The target is bovine interleukin-3: APQAKGLPVVTSRTPYSMLMKEIMDDLKKITPSPEGSLNSDEKNFLTKESLLQANLKVFMTFATDTFGSDSKIMKNLKEFQPVLPTATPTEDPIFIENKNLGDFRMKLEEYLVIIRNYLKSKNIWFS

The starting binder is an antibody Fv: VH: QLQLQESGPGLVKPSETLTLTCTVSGGSITNDYYAWVWIRQPPGKGLEWIGHINGFGITRYNPSLKSRVTVSVDTSKNQFSLKLNSVAATDTALYYCARAERGRDGYITVIWGQGTLVTVSS VL: QSALTQPASVSGSPGQSITISCTGTSSDVGLIDYVSWYQQHPGKAPELMIYKVSTRPSGVSDRFSGSKSGNTASLTISGLQAEDEADYYCSSTVNRTRLVFGGGTKLTVL

In silico complex, binder last:
Amino acid sequence: APQAKGLPVVTSRTPYSMLMKEIMDDLKKITPSPEGSLNSDEKNFLTKESLLQANLKVFMTFATDTFGSDSKIMKNLKEFQPVLPTATPTEDPIFIENKNLGDFRMKLEEYLVIIRNYLKSKNIWFS
Amino acid sequence: QLQLQESGPGLVKPSETLTLTCTVSGGSITNDYYAWVWIRQPPGKGLEWIGHINGFGITRYNPSLKSRVTVSVDTSKNQFSLKLNSVAATDTALYYCARAERGRDGYITVIWGQGTLVTVSS
Amino acid sequence: QSALTQPASVSGSPGQSITISCTGTSSDVGLIDYVSWYQQHPGKAPELMIYKVSTRPSGVSDRFSGSKSGNTASLTISGLQAEDEADYYCSSTVNRTRLVFGGGTKLTVL
Repeated sequence: APQAKGLPVVTSRTPYSMLMKEIMDDLKKITPSPEGSLNSDEKNFLTKESLLQANLKVFMTFATDTFGSDSKIMKNLKEFQPVLPTATPTEDPIFIENKNLGDFRMKLEEYLVIIRNYLKSKNIWFS
Repeated sequence: QLQLQESGPGLVKPSETLTLTCTVSGGSITNDYYAWVWIRQPPGKGLEWIGHINGFGITRYNPSLKSRVTVSVDTSKNQFSLKLNSVAATDTALYYCARAERGRDGYITVIWGQGTLVTVSS
Repeated sequence: QSALTQPASVSGSPGQSITISCTGTSSDVGLIDYVSWYQQHPGKAPELMIYKVSTRPSGVSDRFSGSKSGNTASLTISGLQAEDEADYYCSSTVNRTRLVFGGGTKLTVL
């Protein structure tokens, strides 16, 4: 529903905890990567606050190319866009190997934990 | 089939600004997996990377040219451009635009334009 | 002042194998792990021959191969032919951000 001007933000109709759960449920349908974990460089790219918005764009581009722009996972990812920092990135964001669903799942699962922690630290996370 | 075509002046006077444009056809310039690259080659000399811009809007420039160079994208025209200020005779070169693919540890320049010769002379 | 050093020239006879080296500076150990090789005939744009050290793109003859040892990447051309006479450039990325080219190697087929 459209948000009336001047009212406190009930930001989306869906709490962040539910958006995250829905994304995680969709990811569980993907075969896990054989590697099983991220290396230290990859974790560093995901945790940088200045890259949170750019990293989300990377996941959204992959989701669009793989599942479509109207997919549930794409729509749920997009709901995080307005609440992440708008800093201009000065370095390349996370790399996801093209067409590698396992790589996508592994990196997005870690990213979701990172943005939950970020939103909690800014007191904007709600359940 | 993706193609790249350089356009711009063949002759530029010293101290002026060189502007070149690369028109991309057969594919979109707005893909996160690519970088859009300018490379030049002075007559009889080697290849020199000038700079690039990637799908995130991040620009990188050769340190020797950084104070004079700007690379930009016009998504509405599916083009990217090079602006090189205060040119001198040493900027005479064949200028290429190119598309590079982003990999884990760097970029791989895969598709090249045909090149356009720019001469800096009075 | 390239971070990648190539010999200025190499030569070989038809049918022989030749190798062109590309050496990174000692401070850039990982630089050689992501090398590409380009062939450039006079008046033409460079053409990608090898990427990621040893991978050959579709359409490139299997006479061209790449390898590395220590801080040196190598392009090997077997069964040398007159049409292989060209300039060859190695290229890589410094700190995942800056593209660099070697100085180029002129291959003469005698």

Binder residues carry the prefix HC (heavy chain) or LC (light chain), and unprefixed residues belong to the target. Numbering runs sequentially along each chain. All structures and binding outcomes here are predictions from a modelled interface, not measurements.

The site joins a helical face, bearing Ala54, Lys57, Val58, Thr61 and Asp65, to a loop stretch from Thr88 to Glu97. At the start, HC Asp32 pairs with Lys57, and HC Phe56 lies between helix and loop. HC Asn54, HC Arg102 and HC Tyr107 gather around Asp92, while LC Arg96 reaches Asp41. Each design is made from, and compared with, the best so far, called the template.

## Design 1

HC Phe56Tyr + HC Tyr107Asn sends computed binding sharply down. In the template, the phenylalanine rests against Lys57, Val58 and Pro93, and HC Tyr107 hydrogen-bonds to Asp92. An added hydroxyl may suit the largely nonpolar patch poorly, but no reliable pose emerges to test this.

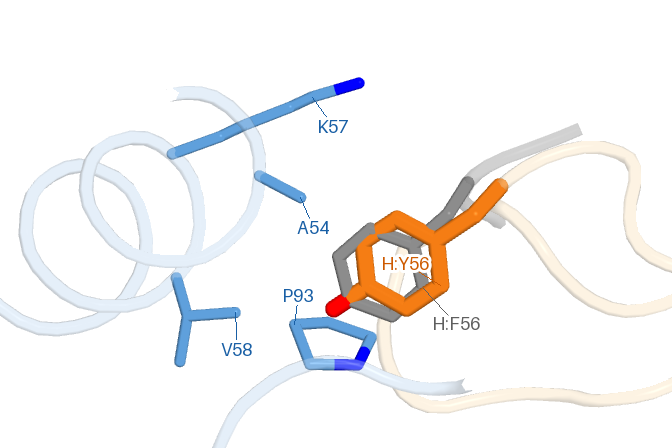
HC Phe56Tyr, with the old side chain gray, the new one orange, and target Ala54, Lys57, Val58 and Pro93 blue. Each close-up shows one of several predicted models, with close polar atoms joined by dashes; only those that persist from model to model count as bonds in the text.

## Design 2

With HC Asn31Asp + HC Gly103Tyr + HC Arg104Lys, the antibody is less likely to bind, by the model. Beforehand, the asparagine has no lasting contact, the glycine grazes Phe95, and the arginine lies against that ring. Tyrosine might crowd CDR-H3, though the new arrangement is uncertain.

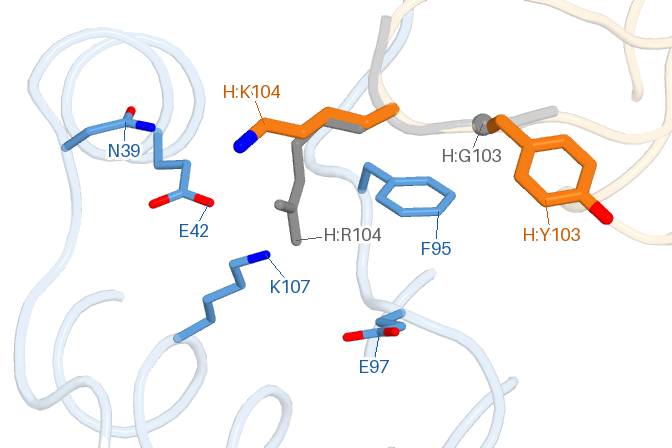
HC Arg104Lys and HC Gly103Tyr, with target Glu42, Phe95 and Lys107.

## Design 3

HC Gly103Met + HC Arg104Tyr + LC Arg96Asn brings a large predicted loss. The HC changes alter the residues beside Phe95, and neutral asparagine cannot reproduce the LC salt bridge to Asp41. The complex is too uncertain to show which matters.

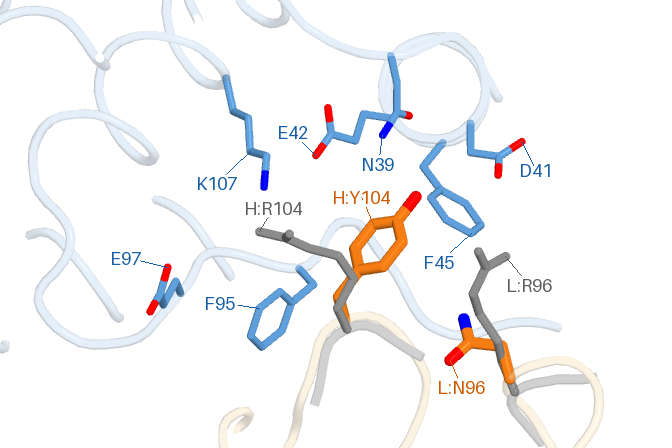
HC Arg104Tyr and LC Arg96Asn, with target Asp41, Phe45 and Phe95.

## Design 4

After HC Gly55Glu + HC Phe56Glu, the modelled interface deteriorates severely. The template's glycine makes a backbone hydrogen bond with Lys57, next to the packed phenylalanine. No dependable pose results, but burying a carboxylate against Val58 and Pro93 would plausibly be costly.

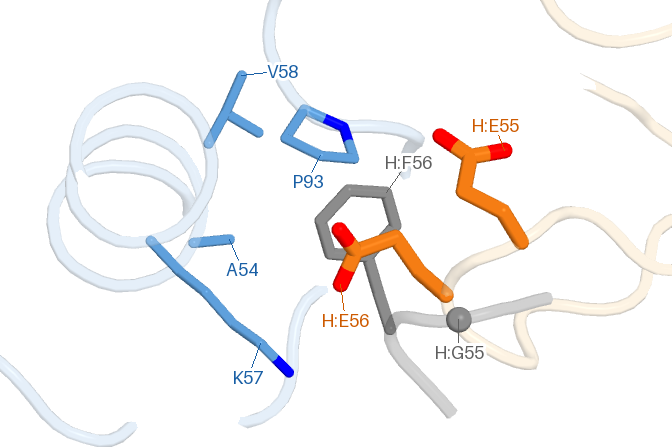
HC Phe56Glu and HC Gly55Glu, with target Lys57, Val58 and Pro93.

## Design 5

HC Asp32Ile + HC Arg60Tyr brings a predicted gain and becomes the template. Isoleucine gives up the Lys57 salt bridge and Thr61 hydrogen bond, and packs against Val58 and Thr61, whose methyl groups suit a nonpolar partner. Tyrosine trades a hydrogen bond to the Thr90 backbone for packing and hydrogen bonding with Asp92. HC Tyr33 also meets Asn98. Either change could be responsible for the gain.

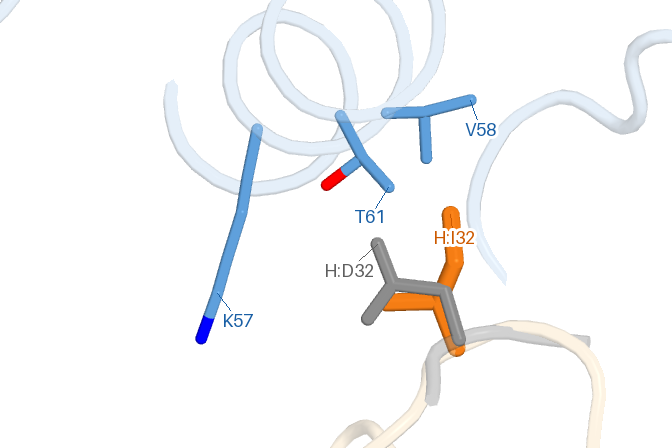
HC Asp32Ile, with target Lys57, Val58 and Thr61.

## Design 6

HC Tyr60Lys + HC Arg104Tyr leaves computed binding about level, so the template stays. Lysine leaves Asp92 for the Thr90 backbone. The new tyrosine keeps the Phe95 contact, replacing arginine's salt bridges to Glu42 and Asp103 with packing on Glu42 and a hydrogen bond to Asn39. It also removes a positive charge near Lys107, so losses and gains may cancel.

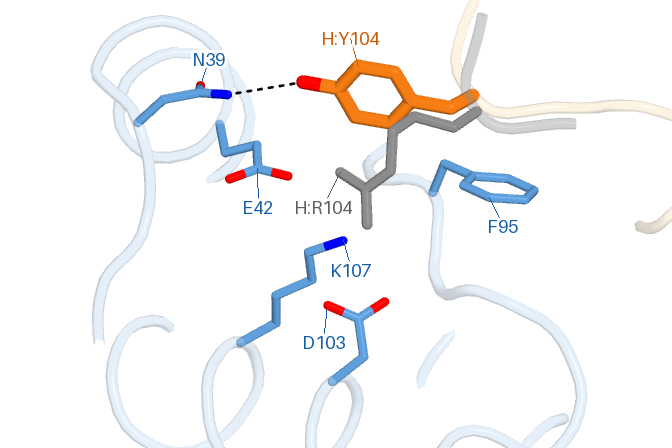
HC Arg104Tyr, with target Asn39, Glu42, Phe95, Asp103 and Lys107.

## Design 7

With HC Tyr33Arg + HC Ile58Val + HC Arg104Lys, computed binding goes up, and all three changes are carried forward. HC Arg33 exchanges tyrosine's Asn98 contact for a salt bridge to Asp65, a plausible source of the gain. The smaller valine still covers Pro89, Thr90 and Glu91. Lysine stays on Phe95, shedding both arginine's salt bridges and its closeness to Lys107.

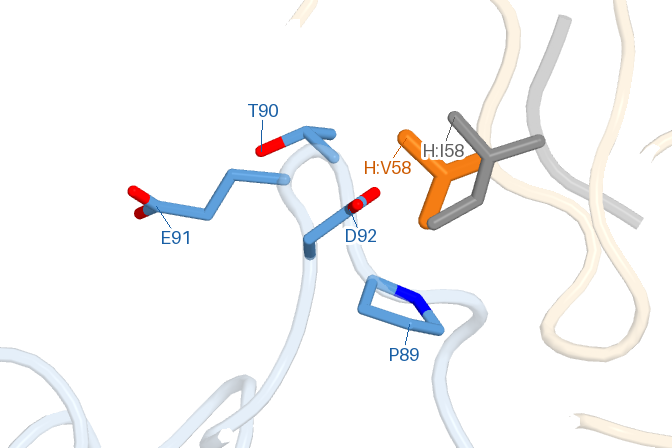
HC Ile58Val, with target Pro89, Thr90 and Glu91.

## Design 8

HC Phe56Val + HC Arg102Tyr makes the antibody far less likely to bind, by the model. Valine touches Pro89 and Pro93 but no longer reaches Ala54 and Val58 on the helix. Tyrosine packs along the loop and keeps the hydrogen bond to the Pro93 backbone, but forfeits the Asp92 salt bridge. New packing apparently cannot make up for these losses.

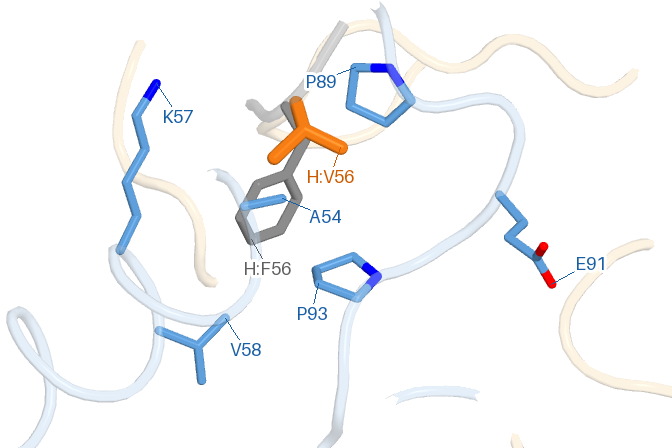
HC Phe56Val, with target Ala54, Val58, Pro89 and Pro93.

## Design 9

HC Arg33Tyr + LC Val94Tyr + LC Arg98Thr probably lowers computed binding. The restored tyrosine only brushes Thr61 and Asp65, and neither LC position engages the target before or after. This tentatively supports the value of the Asp65 salt bridge.

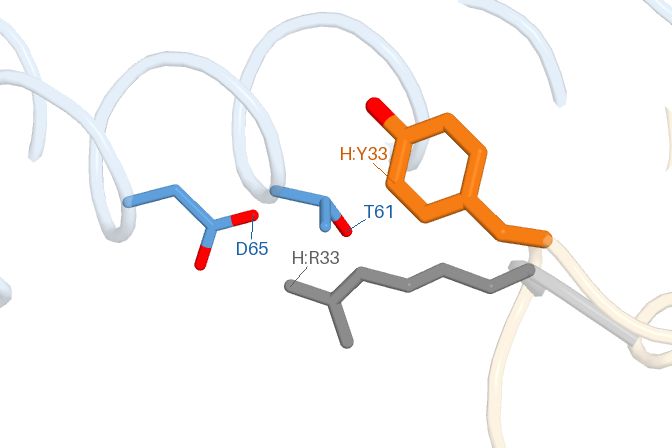
HC Arg33Tyr, with target Thr61 and Asp65.

## Design 10

HC Thr30Ser + HC Gly103Arg + LC Val94Leu makes little predicted difference and is not kept. Serine loses a backbone hydrogen bond with Lys57, arginine skims Phe95 just as glycine does, and leucine finds no steady partner. That hydrogen bond seems dispensable.

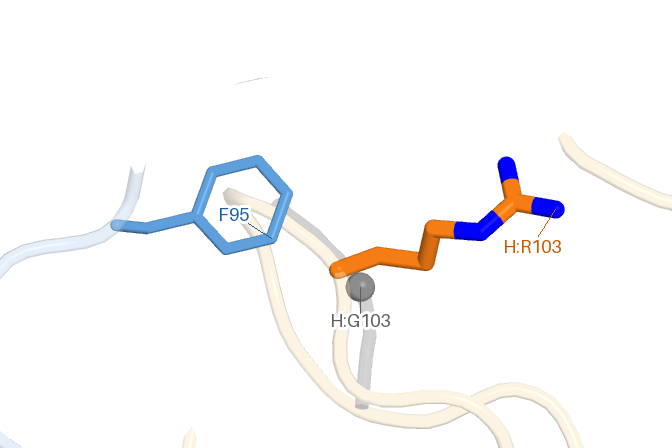
HC Gly103Arg, with target Phe95.

## Design 11

Under HC Ile32Glu + HC Tyr107Pro + LC Arg96Lys, computed binding holds roughly steady, and the template stands. Glutamate retains packing on Thr61 but not on Lys57 or Val58. Asp92 loses its hydrogen bond from HC Tyr107 and its salt bridge with HC Arg102, and a faint LC contact with Asp41 disappears. The contacts do not explain why this costs so little.

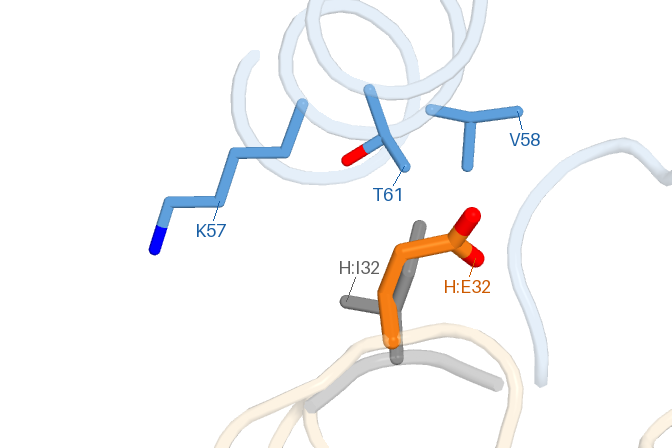
HC Ile32Glu, with target Lys57, Val58 and Thr61.

## Design 12

HC Phe56Asp + HC Tyr60Arg + HC Lys104Phe produces a heavy predicted loss. The changes replace the ring spanning Ala54, Val58 and Pro93, the tyrosine holding Asp92, and the lysine on Phe95. The antibody cannot be placed with confidence, but as in design 4, an acid in the nonpolar patch is a likely culprit.

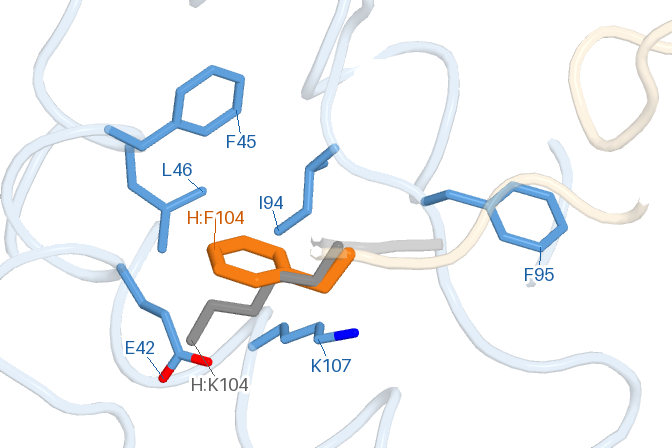
HC Lys104Phe, with the old binder laid onto the new pose and target Phe45, Ile94 and Phe95 drawn.

## Design 13

With HC Gly57Tyr + HC Val58Leu + HC Tyr107His, computed binding falls steeply. In the template, the glycine just reaches Thr88, the valine lies along Pro89 to Glu91, and HC Tyr107 bonds to Asp92. Extra bulk in CDR-H2 may clash with the target loop, although there is no trustworthy pose to confirm it.

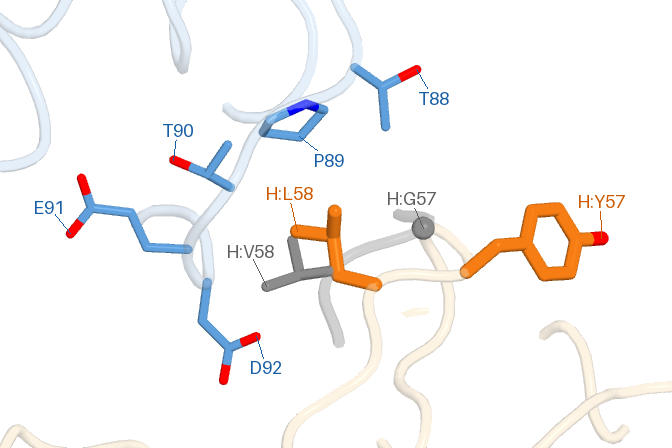
HC Val58Leu and HC Gly57Tyr, with target Thr88 through Asp92.

## Design 14

HC Thr59Ile + LC Thr97Ser + LC Leu99Ile improves the modelled interface and becomes the template. None of these positions touches the target consistently, before or after, so contacts leave the gain unexplained. An indirect effect on the shape of the binding loops is possible.

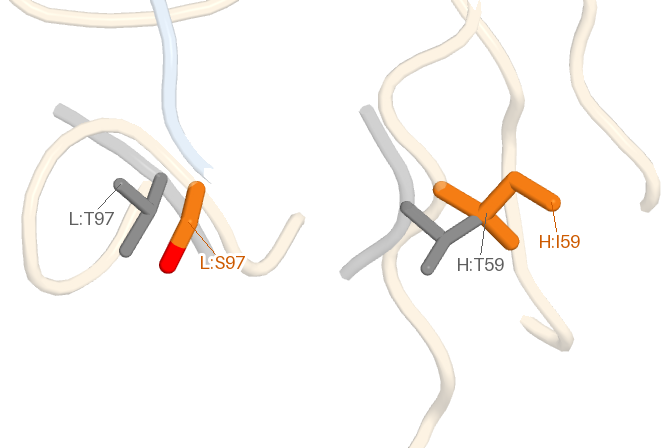
HC Thr59Ile and LC Thr97Ser, with no target residue near enough to draw.

## Design 15

LC Ser54Thr + LC Val94Tyr leaves predicted binding essentially unchanged and is not adopted. Neither the old residues nor the new ones make a stable contact with the target.

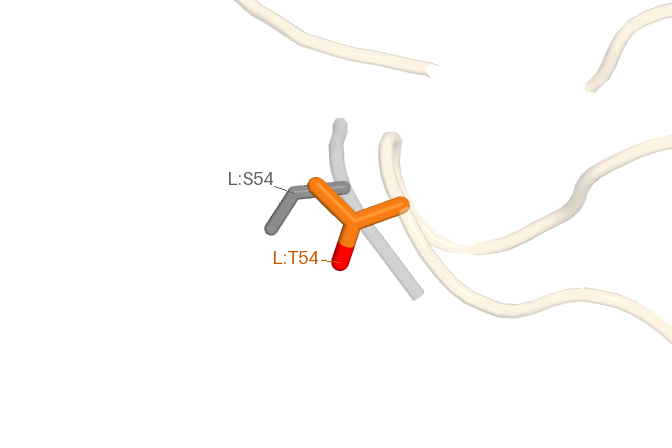
LC Ser54Thr, with no target residue in drawing range.

## Design 16

After HC Gly103Ser + HC Lys104Ile, computed binding goes down. Serine still grazes Phe95 and isoleucine still packs against it, so the contacts offer no clear cause. Designs 10 and 6 tolerate losing the glycine and the positive charge, respectively, which suggests a problem with these particular replacements.

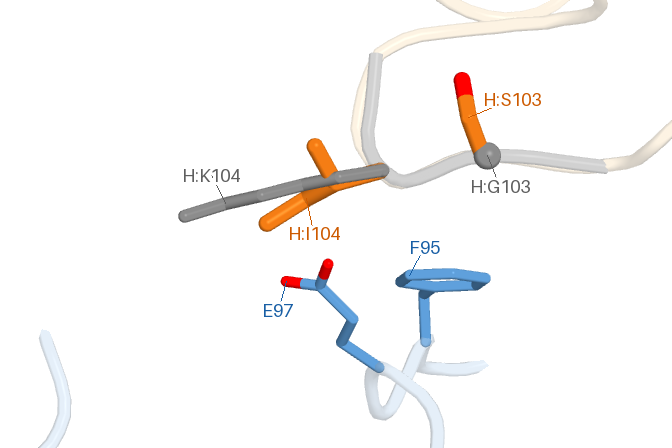
HC Lys104Ile and HC Gly103Ser, with target Phe95 and Glu97.

## Design 17

HC Ile32Gln + HC Tyr60Arg + HC Lys104Trp causes the modelled interface to deteriorate greatly. Glutamine swaps packing on the helix for a hydrogen bond to Thr61, arginine turns from Asp92 to the Thr90 backbone, and tryptophan remains on Phe95. HC Arg102 also loses its salt bridge. Weakening helix and loop contacts together may contribute, though design 11 absorbs similar losses while retaining HC Tyr60.

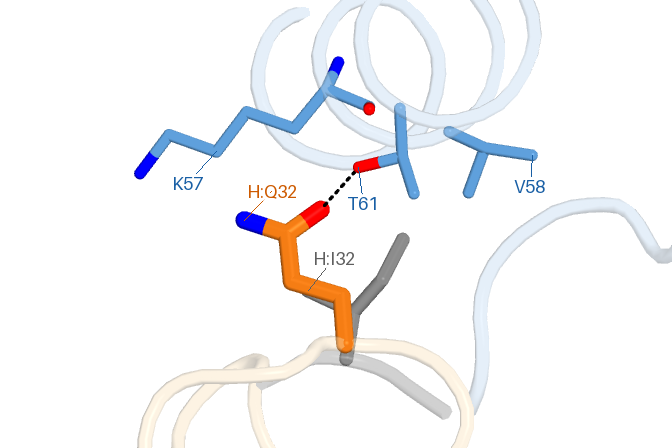
HC Ile32Gln, with target Lys57, Val58 and Thr61.

## Design 18

HC Ile32Gly + HC Lys104Tyr + LC Arg96His gives a large predicted loss. Glycine has no side chain to cover Lys57, Val58 and Thr61, while tyrosine keeps the Phe95 contact and histidine remains marginal. The bare helix is a plausible cause, although contacts with Thr90 and the Ile94 backbone also lapse.

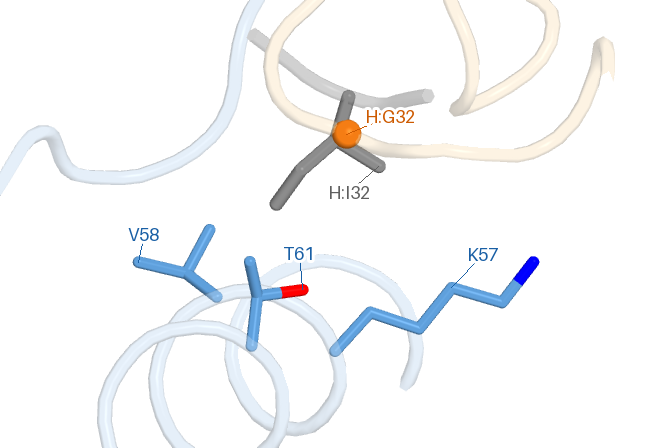
HC Ile32Gly, with target Lys57, Val58 and Thr61.

## What the predictions favor

Design 14 is the best overall, with computed binding far above that of the starting antibody. It combines HC Asp32Ile + HC Tyr33Arg + HC Ile58Val + HC Thr59Ile + HC Arg60Tyr + HC Arg104Lys + LC Thr97Ser + LC Leu99Ile.

Its sequence is: VH: QLQLQESGPGLVKPSETLTLTCTVSGGSITNIRYAWVWIRQPPGKGLEWIGHINGFGVIYYNPSLKSRVTVSVDTSKNQFSLKLNSVAATDTALYYCARAERGKDGYITVIWGQGTLVTVSS VL: QSALTQPASVSGSPGQSITISCTGTSSDVGLIDYVSWYQQHPGKAPELMIYKVSTRPSGVSDRFSGSKSGNTASLTISGLQAEDEADYYCSSTVNRSRIVFGGGTKLTVL

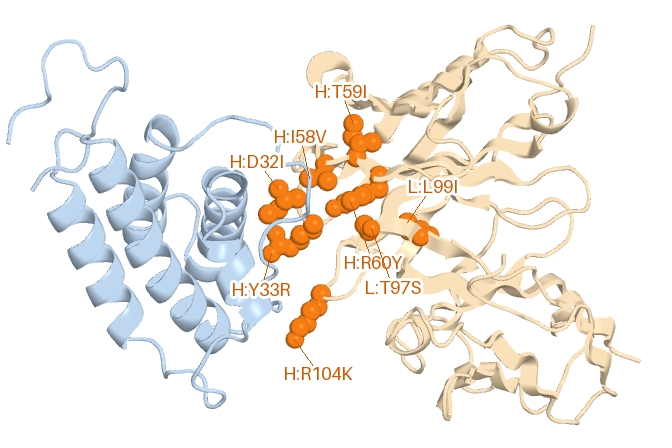
The final complex, with the target pale blue, the binder pale orange and side chains that differ from the start as orange spheres.

Because every design combines changes, preferences at single positions are inferences. The predictions favor a heavy chain that spans helix and loop, with little direct help from the light chain. On the helix, they favor nonpolar HC Ile32 over Val58 and Thr61, positive HC Arg33 opposite Asp65, and the plain aromatic ring of HC Phe56 bridging to Pro93. On the loop, they favor compact HC Val58 along Pro89 to Glu91, the flexible side chain of HC Lys104 on Phe95, and hydrogen-bond donors around Asp92: HC Asn54, HC Tyr60, HC Arg102 and, less strictly, HC Tyr107.

The clearest thing to avoid is replacing HC Phe56, since every design that does so suffers a large predicted loss. Added bulk at HC 57 and HC 58, or removal of the side chain at HC 32, also looks risky.